Target, an ATP-binding protein of an osmoprotectant transport system from Cytophagales (possibly a single domain): MDPLVLEHVYHTYNGQPALSDVSLRFHEKKITAVVGRSGSGKSTLLQVLNGMLRPGQGKVFFQGQPFDYSRAAALRLQMGYVIQGIGLFPHLTVAQNILINTRLQRSTSGADSLARMHLLMQLMNLPEAYGKKYPHELSGGEQQRVGICRALLPNPTVLLMDEPLGALDSITREDIQREILQLQQSEQRTVVIITHNPQEALALGDYIVVLEAGKVLQYDTKENVLKSPANALVERLTTTRSV

Starting nanobody (VHH), numbered sequentially along the chain: QVQLVESGGGLVQAGGSLRLSCAVSGRTFSVNTVGWFRQAPGKEREFVAGISWRDGSSYVADSAKGRFTISRDNAKNSVYLQMDSLKPEDTALYYCAATIFTYSPSSPDEDNYDYWGQGTQVTVSS

The site lay mainly on target strands, including Val5–Glu7, Asp21–Arg25 and Gln218–Thr221, bordered by His8 and His27 in loops and Asn224 in a helix. The starting binder engaged it chiefly through CDR3, with further contacts from CDR1 and CDR2. All structures and binding effects described here were predicted by computation, not measured. Each variant was compared with the template, the best design up to that point.

## Variant 1

Ser30→Thr (CDR1), Arg54→Tyr (CDR2) and Phe101→Leu (CDR3) ranked far worse, and the starting design remained the template. In that design, Ser30 made a backbone hydrogen bond to target His8, Arg54 formed a salt bridge with target Asp21, and Phe101 lay against target Val5, Ser23, Leu24 and Arg25. The variant had no reliable pose. Tyrosine cannot form the salt bridge and leucine offers less surface than phenylalanine, so either could have contributed.

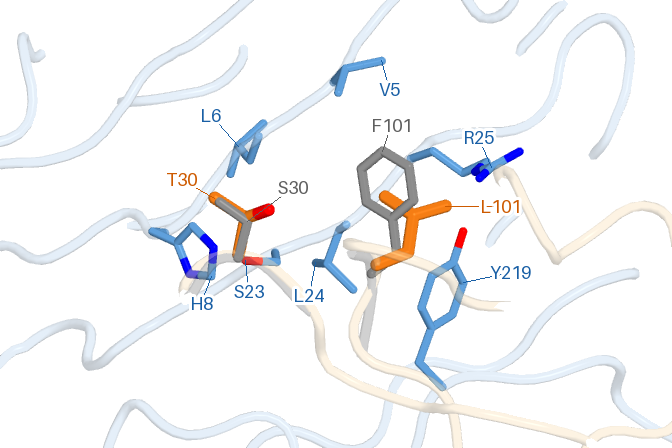
Phe101→Leu and Ser30→Thr laid onto the template's pose near target Val5, His8 and Ser23–Arg25, with old side chains gray, new ones orange and target residues blue. The close-ups each come from a single predicted structure, whose polar contacts are dashed; the discussion ignores those that don't recur across predictions.

## Variant 2

With Phe29→Ser (CDR1), Thr102→Asn and Glu110→Pro (both CDR3), the nanobody was predicted to bind far better and became the template. Thr102 had paired backbone to backbone with target Ser23 and rested on Val216. Asn102 kept these contacts, added a hydrogen bond to the backbone of target Asp21, and packed against Val22 and Ser23. Its longer amide side chain plausibly reached more of the strand's polar backbone. Position 29 lost a marginal contact with target His8, and position 110 made no persistent contact before or after. Asn102 was thus the likeliest source of the gain, although it was not tested alone.

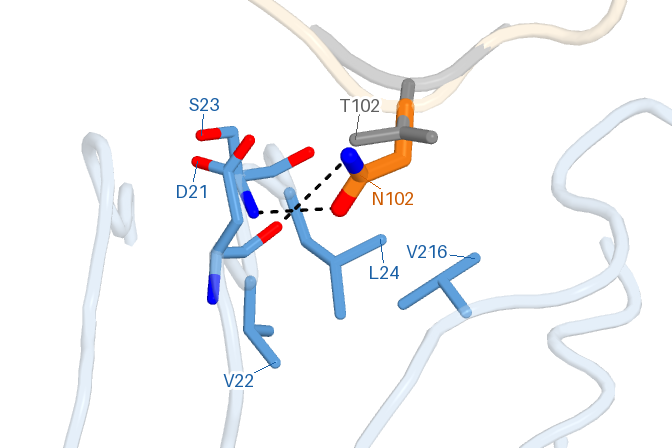
Thr102→Asn beside target Asp21–Leu24 and Val216.

## Variant 3

The CDR3 substitutions Tyr103→His, Ser106→Phe and Asn112→Asp were predicted to be tolerated, ranking about level with the template, which was retained. His103 gave up the tyrosine's hydrogen bonds to target Arg25 and His27, but still packed against Tyr219 and bonded to its backbone. Phe106 exchanged a backbone hydrogen bond to target Asn224 for packing against Asn224, Lys227 and Ser228. Asp112 only grazed target Arg25, to which Asn112 had made a backbone hydrogen bond. Binder Ser104 gained contacts with target Gln218 and Asp220, so gains and losses may have cancelled.

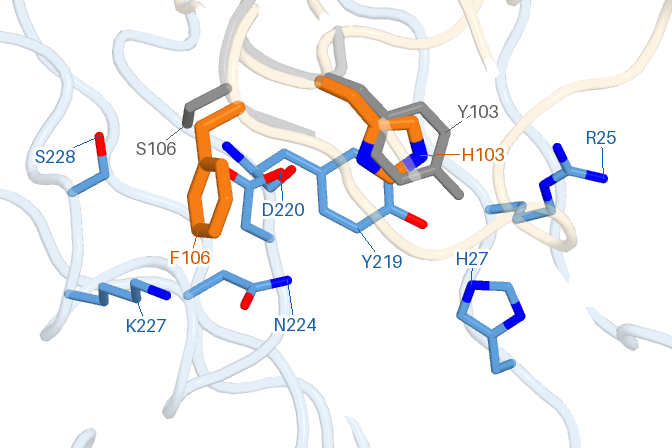
Tyr103→His and Ser106→Phe with target Arg25, His27, Tyr219, Asn224, Lys227 and Ser228.

## Variant 4

Phe101→Trp, Asn102→Leu and Ser106→His, all in CDR3, came out far behind in the prediction and were not kept. No dependable complex was obtained. Leucine resembles asparagine in size, but its side chain cannot hydrogen-bond to the backbone of target Asp21 and Ser23. Tryptophan may have been too bulky for the surface that Phe101 covered. His106 seemed a less likely cause, since variant 3 had accommodated a ring there.

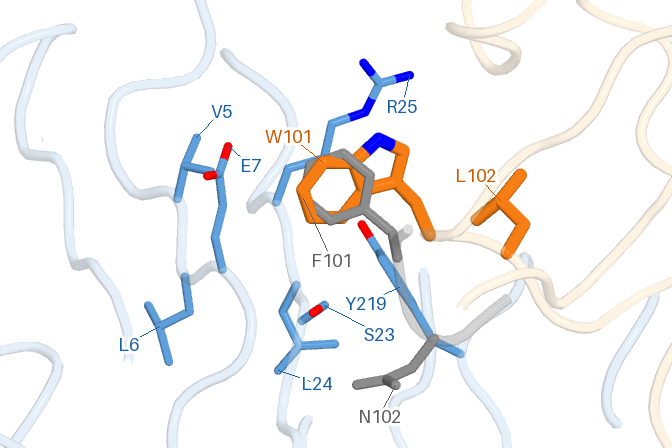
Phe101→Trp and Asn102→Leu near target Val5–Glu7, Ser23–Arg25 and Tyr219.

## Variant 5

Ser58→Thr in CDR2, with Pro105→Val, Asp109→Asn and Asn112→Tyr in CDR3, ranked better, and all four were carried forward. Tyr112 replaced the backbone hydrogen bond to target Arg25 with packing against His27 and Tyr207, ring-bearing residues well suited to an aromatic partner. Binder Tyr103 also came to rest on target His27, while binder Ser104 bonded to target Gln218 and paired with the backbone of Tyr219. Positions 58, 105 and 109 made no lasting target contact, though removing Pro105 might have let the loop settle differently.

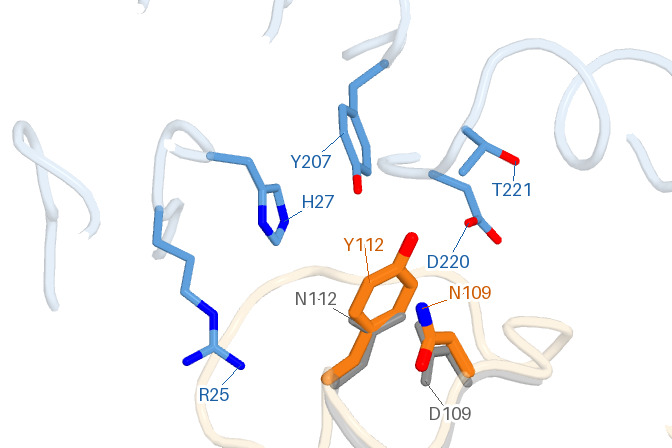
Asn112→Tyr and Asp109→Asn with target Arg25, His27, Tyr207 and Asp220.

## Variant 6

A variant carrying Asn102→Ala, Ser107→Ala and Pro108→Glu in CDR3 was expected to be a much weaker binder and was discarded. Its pose was too uncertain to interpret. The alanines removed the amide that lay along target Ser23 and the hydroxyl available to bond with target Asp220. Pro108 had only brushed target Asn224, but its ring may have helped to hold the loop's shape.

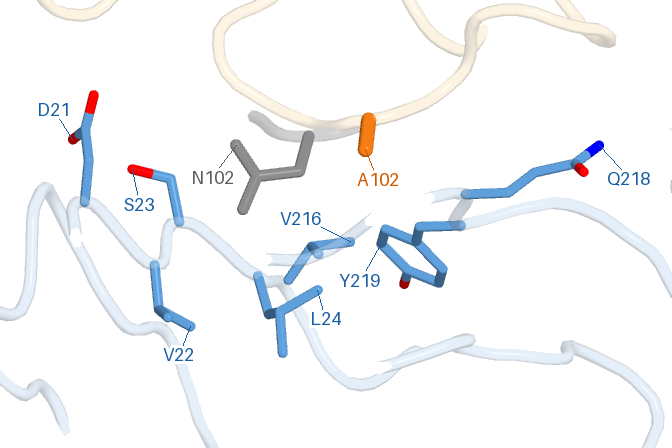
Asn102→Ala beside target Asp21–Leu24, Val216 and Tyr219.

## Variant 7

Ser30→Ile in CDR1, with Asn102→Arg and Tyr103→Pro in CDR3, was predicted to be severely damaging, so the template stood. No credible pose emerged. Ser30 had contacted target His8, and Asn102 had sat between target Ser23 and Val216, where arginine may have been too long. Proline removed the ring that had touched target Arg25, His27 and Tyr219, and could also have distorted the adjacent backbone pairing.

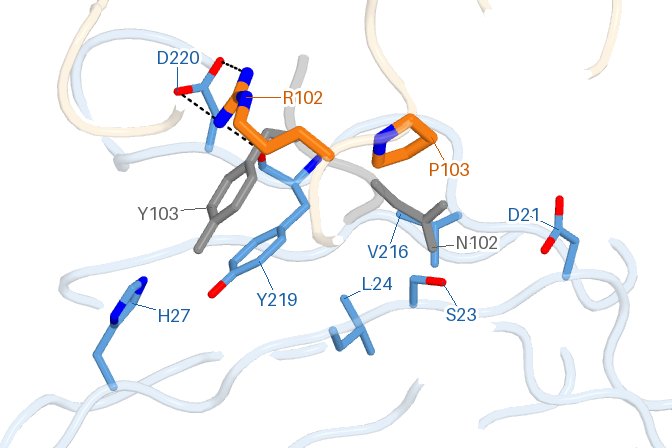
Asn102→Arg and Tyr103→Pro near target Ser23, His27, Val216 and Tyr219.

## Variant 8

The CDR3 set Tyr103→Glu, Ser104→Leu, Tyr112→Trp and Asp114→Ser ranked far worse and was dropped. The binder could not be placed with confidence. The substitutions removed the ring at 103, the hydroxyl of Ser104 beside target Gln218 and Asp220, and the salt bridge from Asp114 to target Arg25. They also enlarged the ring facing target His27 and Tyr207. Any of these could have mattered.

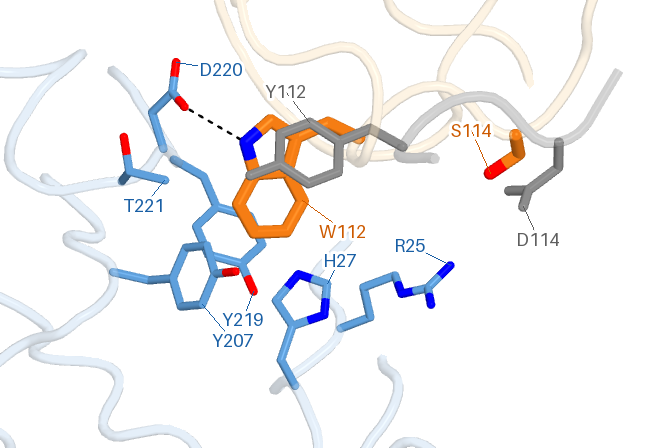
Tyr112→Trp and Asp114→Ser with target Arg25, His27 and Tyr207.

## Variant 9

Arg54→Lys in CDR2, together with Phe101→Leu, Asn102→Leu and Tyr112→Phe in CDR3, was predicted to bind far worse and was not adopted. There was no trustworthy pose. Lysine preserved the charge opposite target Asp21, and phenylalanine preserved a ring for target His27 and Tyr207. Suspicion therefore fell on the leucines, which removed an aromatic ring and an amide from around target Ser23. Each had appeared in an earlier low-ranking variant, though never alone.

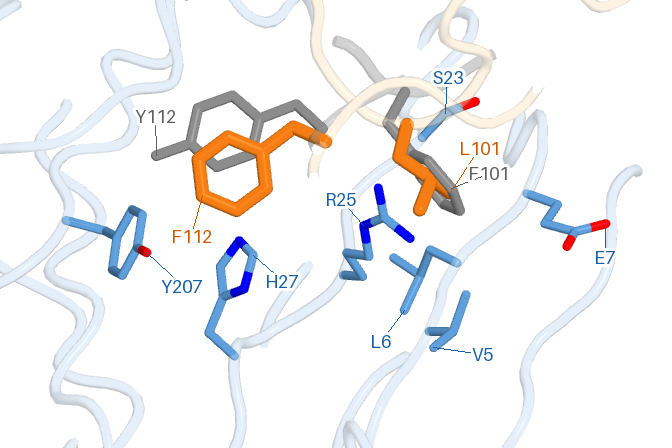
Phe101→Leu and Tyr112→Phe laid onto the template's pose, with target Val5, Ser23, Arg25, His27 and Tyr207.

## Variant 10

Arg54→Asn (CDR2), Ile100→Asn and Tyr103→Trp (both CDR3) came out far behind in the prediction, leaving the template unchanged. The salt bridge to target Asp21 became a neutral hydrogen bond. Asn100 lost the isoleucine's packing against target Glu7 and only skimmed His8 and Ser23. Trp103 packed against target His27, Tyr207, Tyr219 and Asp220, but lacked the tyrosine's hydrogen bond to His27. New contacts from binder Asn32 to target Ser23, and from binder Asn102 to target Tyr219, apparently did not compensate.

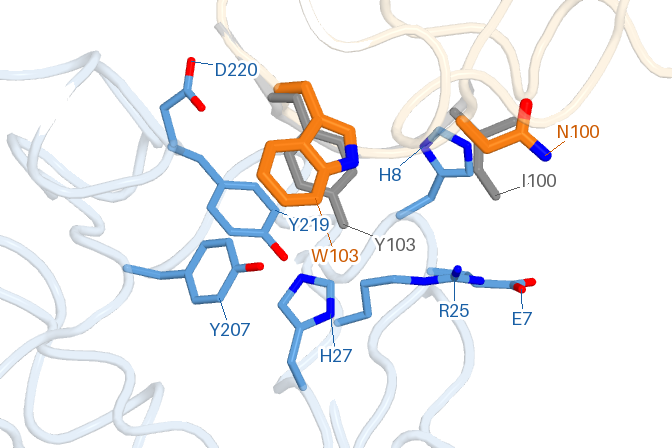
Tyr103→Trp and Ile100→Asn with target Glu7, His8, His27, Tyr207 and Tyr219.

## Variant 11

Combining Thr33→Ala (CDR1), Asp55→Thr (CDR2), Pro108→Ser and Tyr112→Ala (both CDR3) gave what was expected to be a far weaker binder, and it was set aside. Ala112 no longer reached target His27 or Tyr207 and only grazed Arg25. Binder Tyr103 lost its packing against target His27, and binder Ser104 lost a hydrogen bond to the backbone of target Tyr219 and its packing against Asp220. These losses seemed to outweigh new hydrogen bonds from Ser108 to target Asn224 and from Tyr103 to target Tyr219. Positions 33 and 55 had no persistent contacts, though indirect effects were possible.

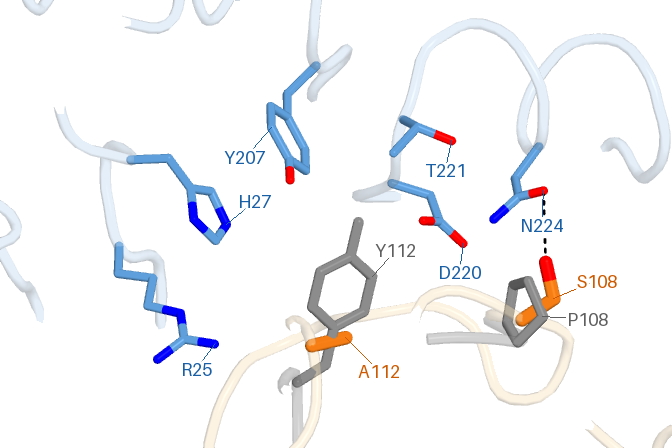
Tyr112→Ala and Pro108→Ser with target Arg25, His27, Tyr207 and Asn224.

## Variant 12

Phe101→Trp, Tyr103→Leu and Ser107→Asp in CDR3 were together predicted to be highly damaging and were not retained. The modelling gave no reliable arrangement. Tryptophan may again have crowded the patch around target Val5 and Leu24, and leucine lacked the ring and hydroxyl that Tyr103 presented to target Tyr219 and His27. Asp107 replaced a hydrogen-bond donor to target Asp220 with a charge likely to repel it.

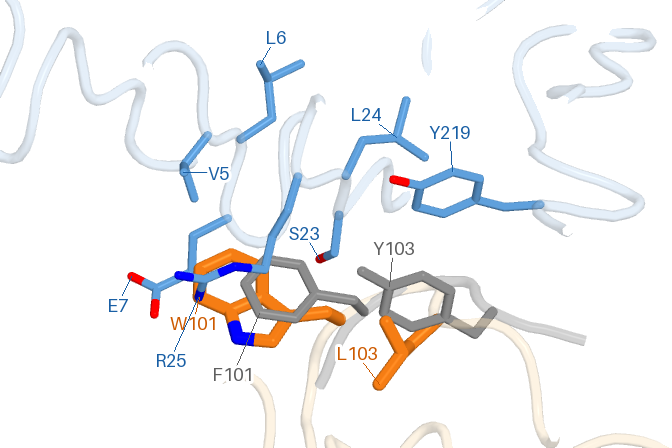
Phe101→Trp and Tyr103→Leu near target Val5, Ser23–Arg25 and Tyr219.

## Variant 13

Asp55→Ser in CDR2, with Pro110→Glu and Tyr112→His in CDR3, was predicted to be advantageous, and this variant became the template. His112 no longer packed against target His27, but stayed on Tyr207 and added a hydrogen bond to it, as a small polar ring can. Binder Asn102 and Tyr103 gained contacts with target Tyr219, and binder Pro108 settled against target Asn224. Tyr103 lost its packing against target His27, and Ser104 lost one hydrogen bond to the Tyr219 backbone. Neither position 55 nor 110 made steady contact. The return of the original Glu110 suggested that the proline from variant 2 was dispensable.

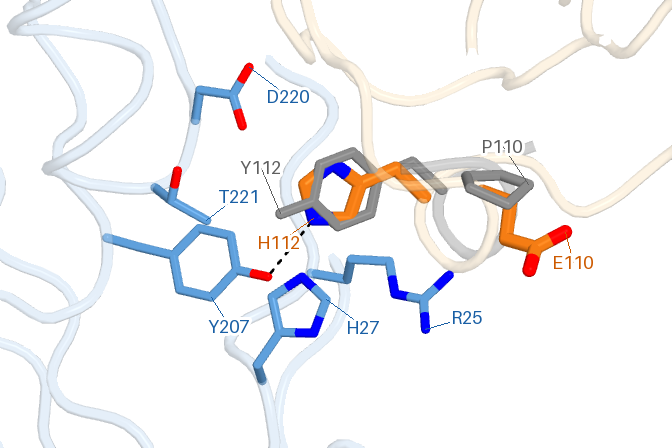
Tyr112→His and Pro110→Glu with target Arg25, His27, Tyr207 and Asp220.

## Variant 14

Asn32→Ser in CDR1, with Ile100→Arg and His112→Glu in CDR3, ranked far worse and was not carried forward. Arg100 turned packing against target Glu7 into a salt bridge, while position 32 made no lasting contact. Glu112 lost both interactions with target Tyr207 and brought its negative charge close to Asp220. Contacts from binder Asn102, Tyr103 and Pro108 to target Tyr219, Arg25 and Asn224, respectively, also disappeared. Repulsion was a plausible contributor. The shorter Asp112 had been tolerated in variant 3, but there it had neither replaced a ring nor shown this close approach.

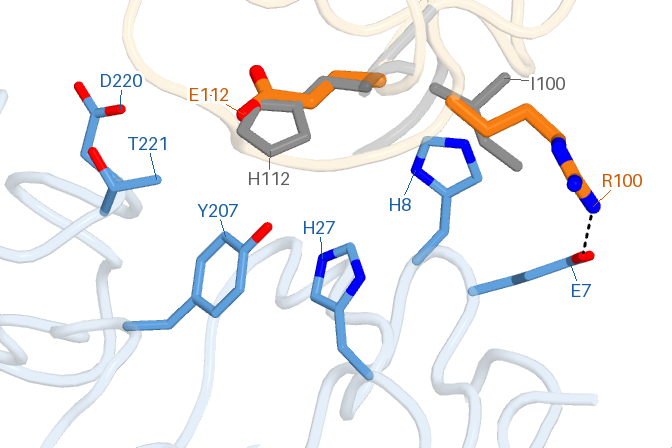
His112→Glu and Ile100→Arg with target Glu7, His27, Tyr207 and Asp220.

## Final design and target preferences

The best design overall was variant 13: QVQLVESGGGLVQAGGSLRLSCAVSGRTSSVNTVGWFRQAPGKEREFVAGISWRSGSTYVADSAKGRFTISRDNAKNSVYLQMDSLKPEDTALYYCAATIFNYSVSSPNEDHYDYWGQGTQVTVSS

It ranked far better than the start and had a confidently predicted interface. Its net substitutions were Phe29→Ser, Asp55→Ser, Ser58→Thr, Thr102→Asn, Pro105→Val, Asp109→Asn and Asn112→His.

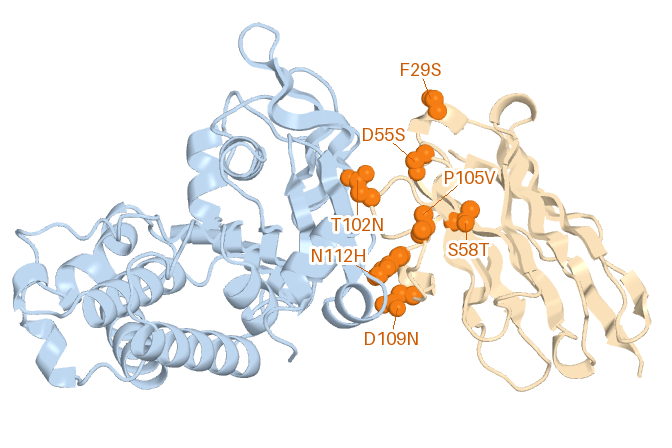
The final complex, with the target pale blue, the binder pale orange and side chains that differ from the start as orange spheres.

Because substitutions always came in groups, preferences at single positions were inferred. The predictions favored a CDR3 that paired its backbone with two target strands, through binder position 102 at Ser23 and position 104 at Tyr219. They favored phenylalanine at 101 over target Val5 and Ser23–Arg25, asparagine at 102 to bond with the target backbone, and tyrosine at 103 against target Tyr219, with histidine tolerated. At 112 they favored a polar ring, histidine or tyrosine, against target Tyr207.

Around this core, the best-ranked designs kept small hydroxyl side chains at 104 and 107 beside target Asp220, Ile100 against target Glu7, and Pro108 near target Asn224. They also kept Ser30 at target His8 and the salt bridges from Arg54 to target Asp21 and from Asp114 to target Arg25. The predictions argued against leucine or tryptophan at 101; leucine, alanine or arginine at 102; tryptophan or a non-aromatic residue at 103; truncating the ring at 112 to alanine; and placing acidic side chains close to target Asp220.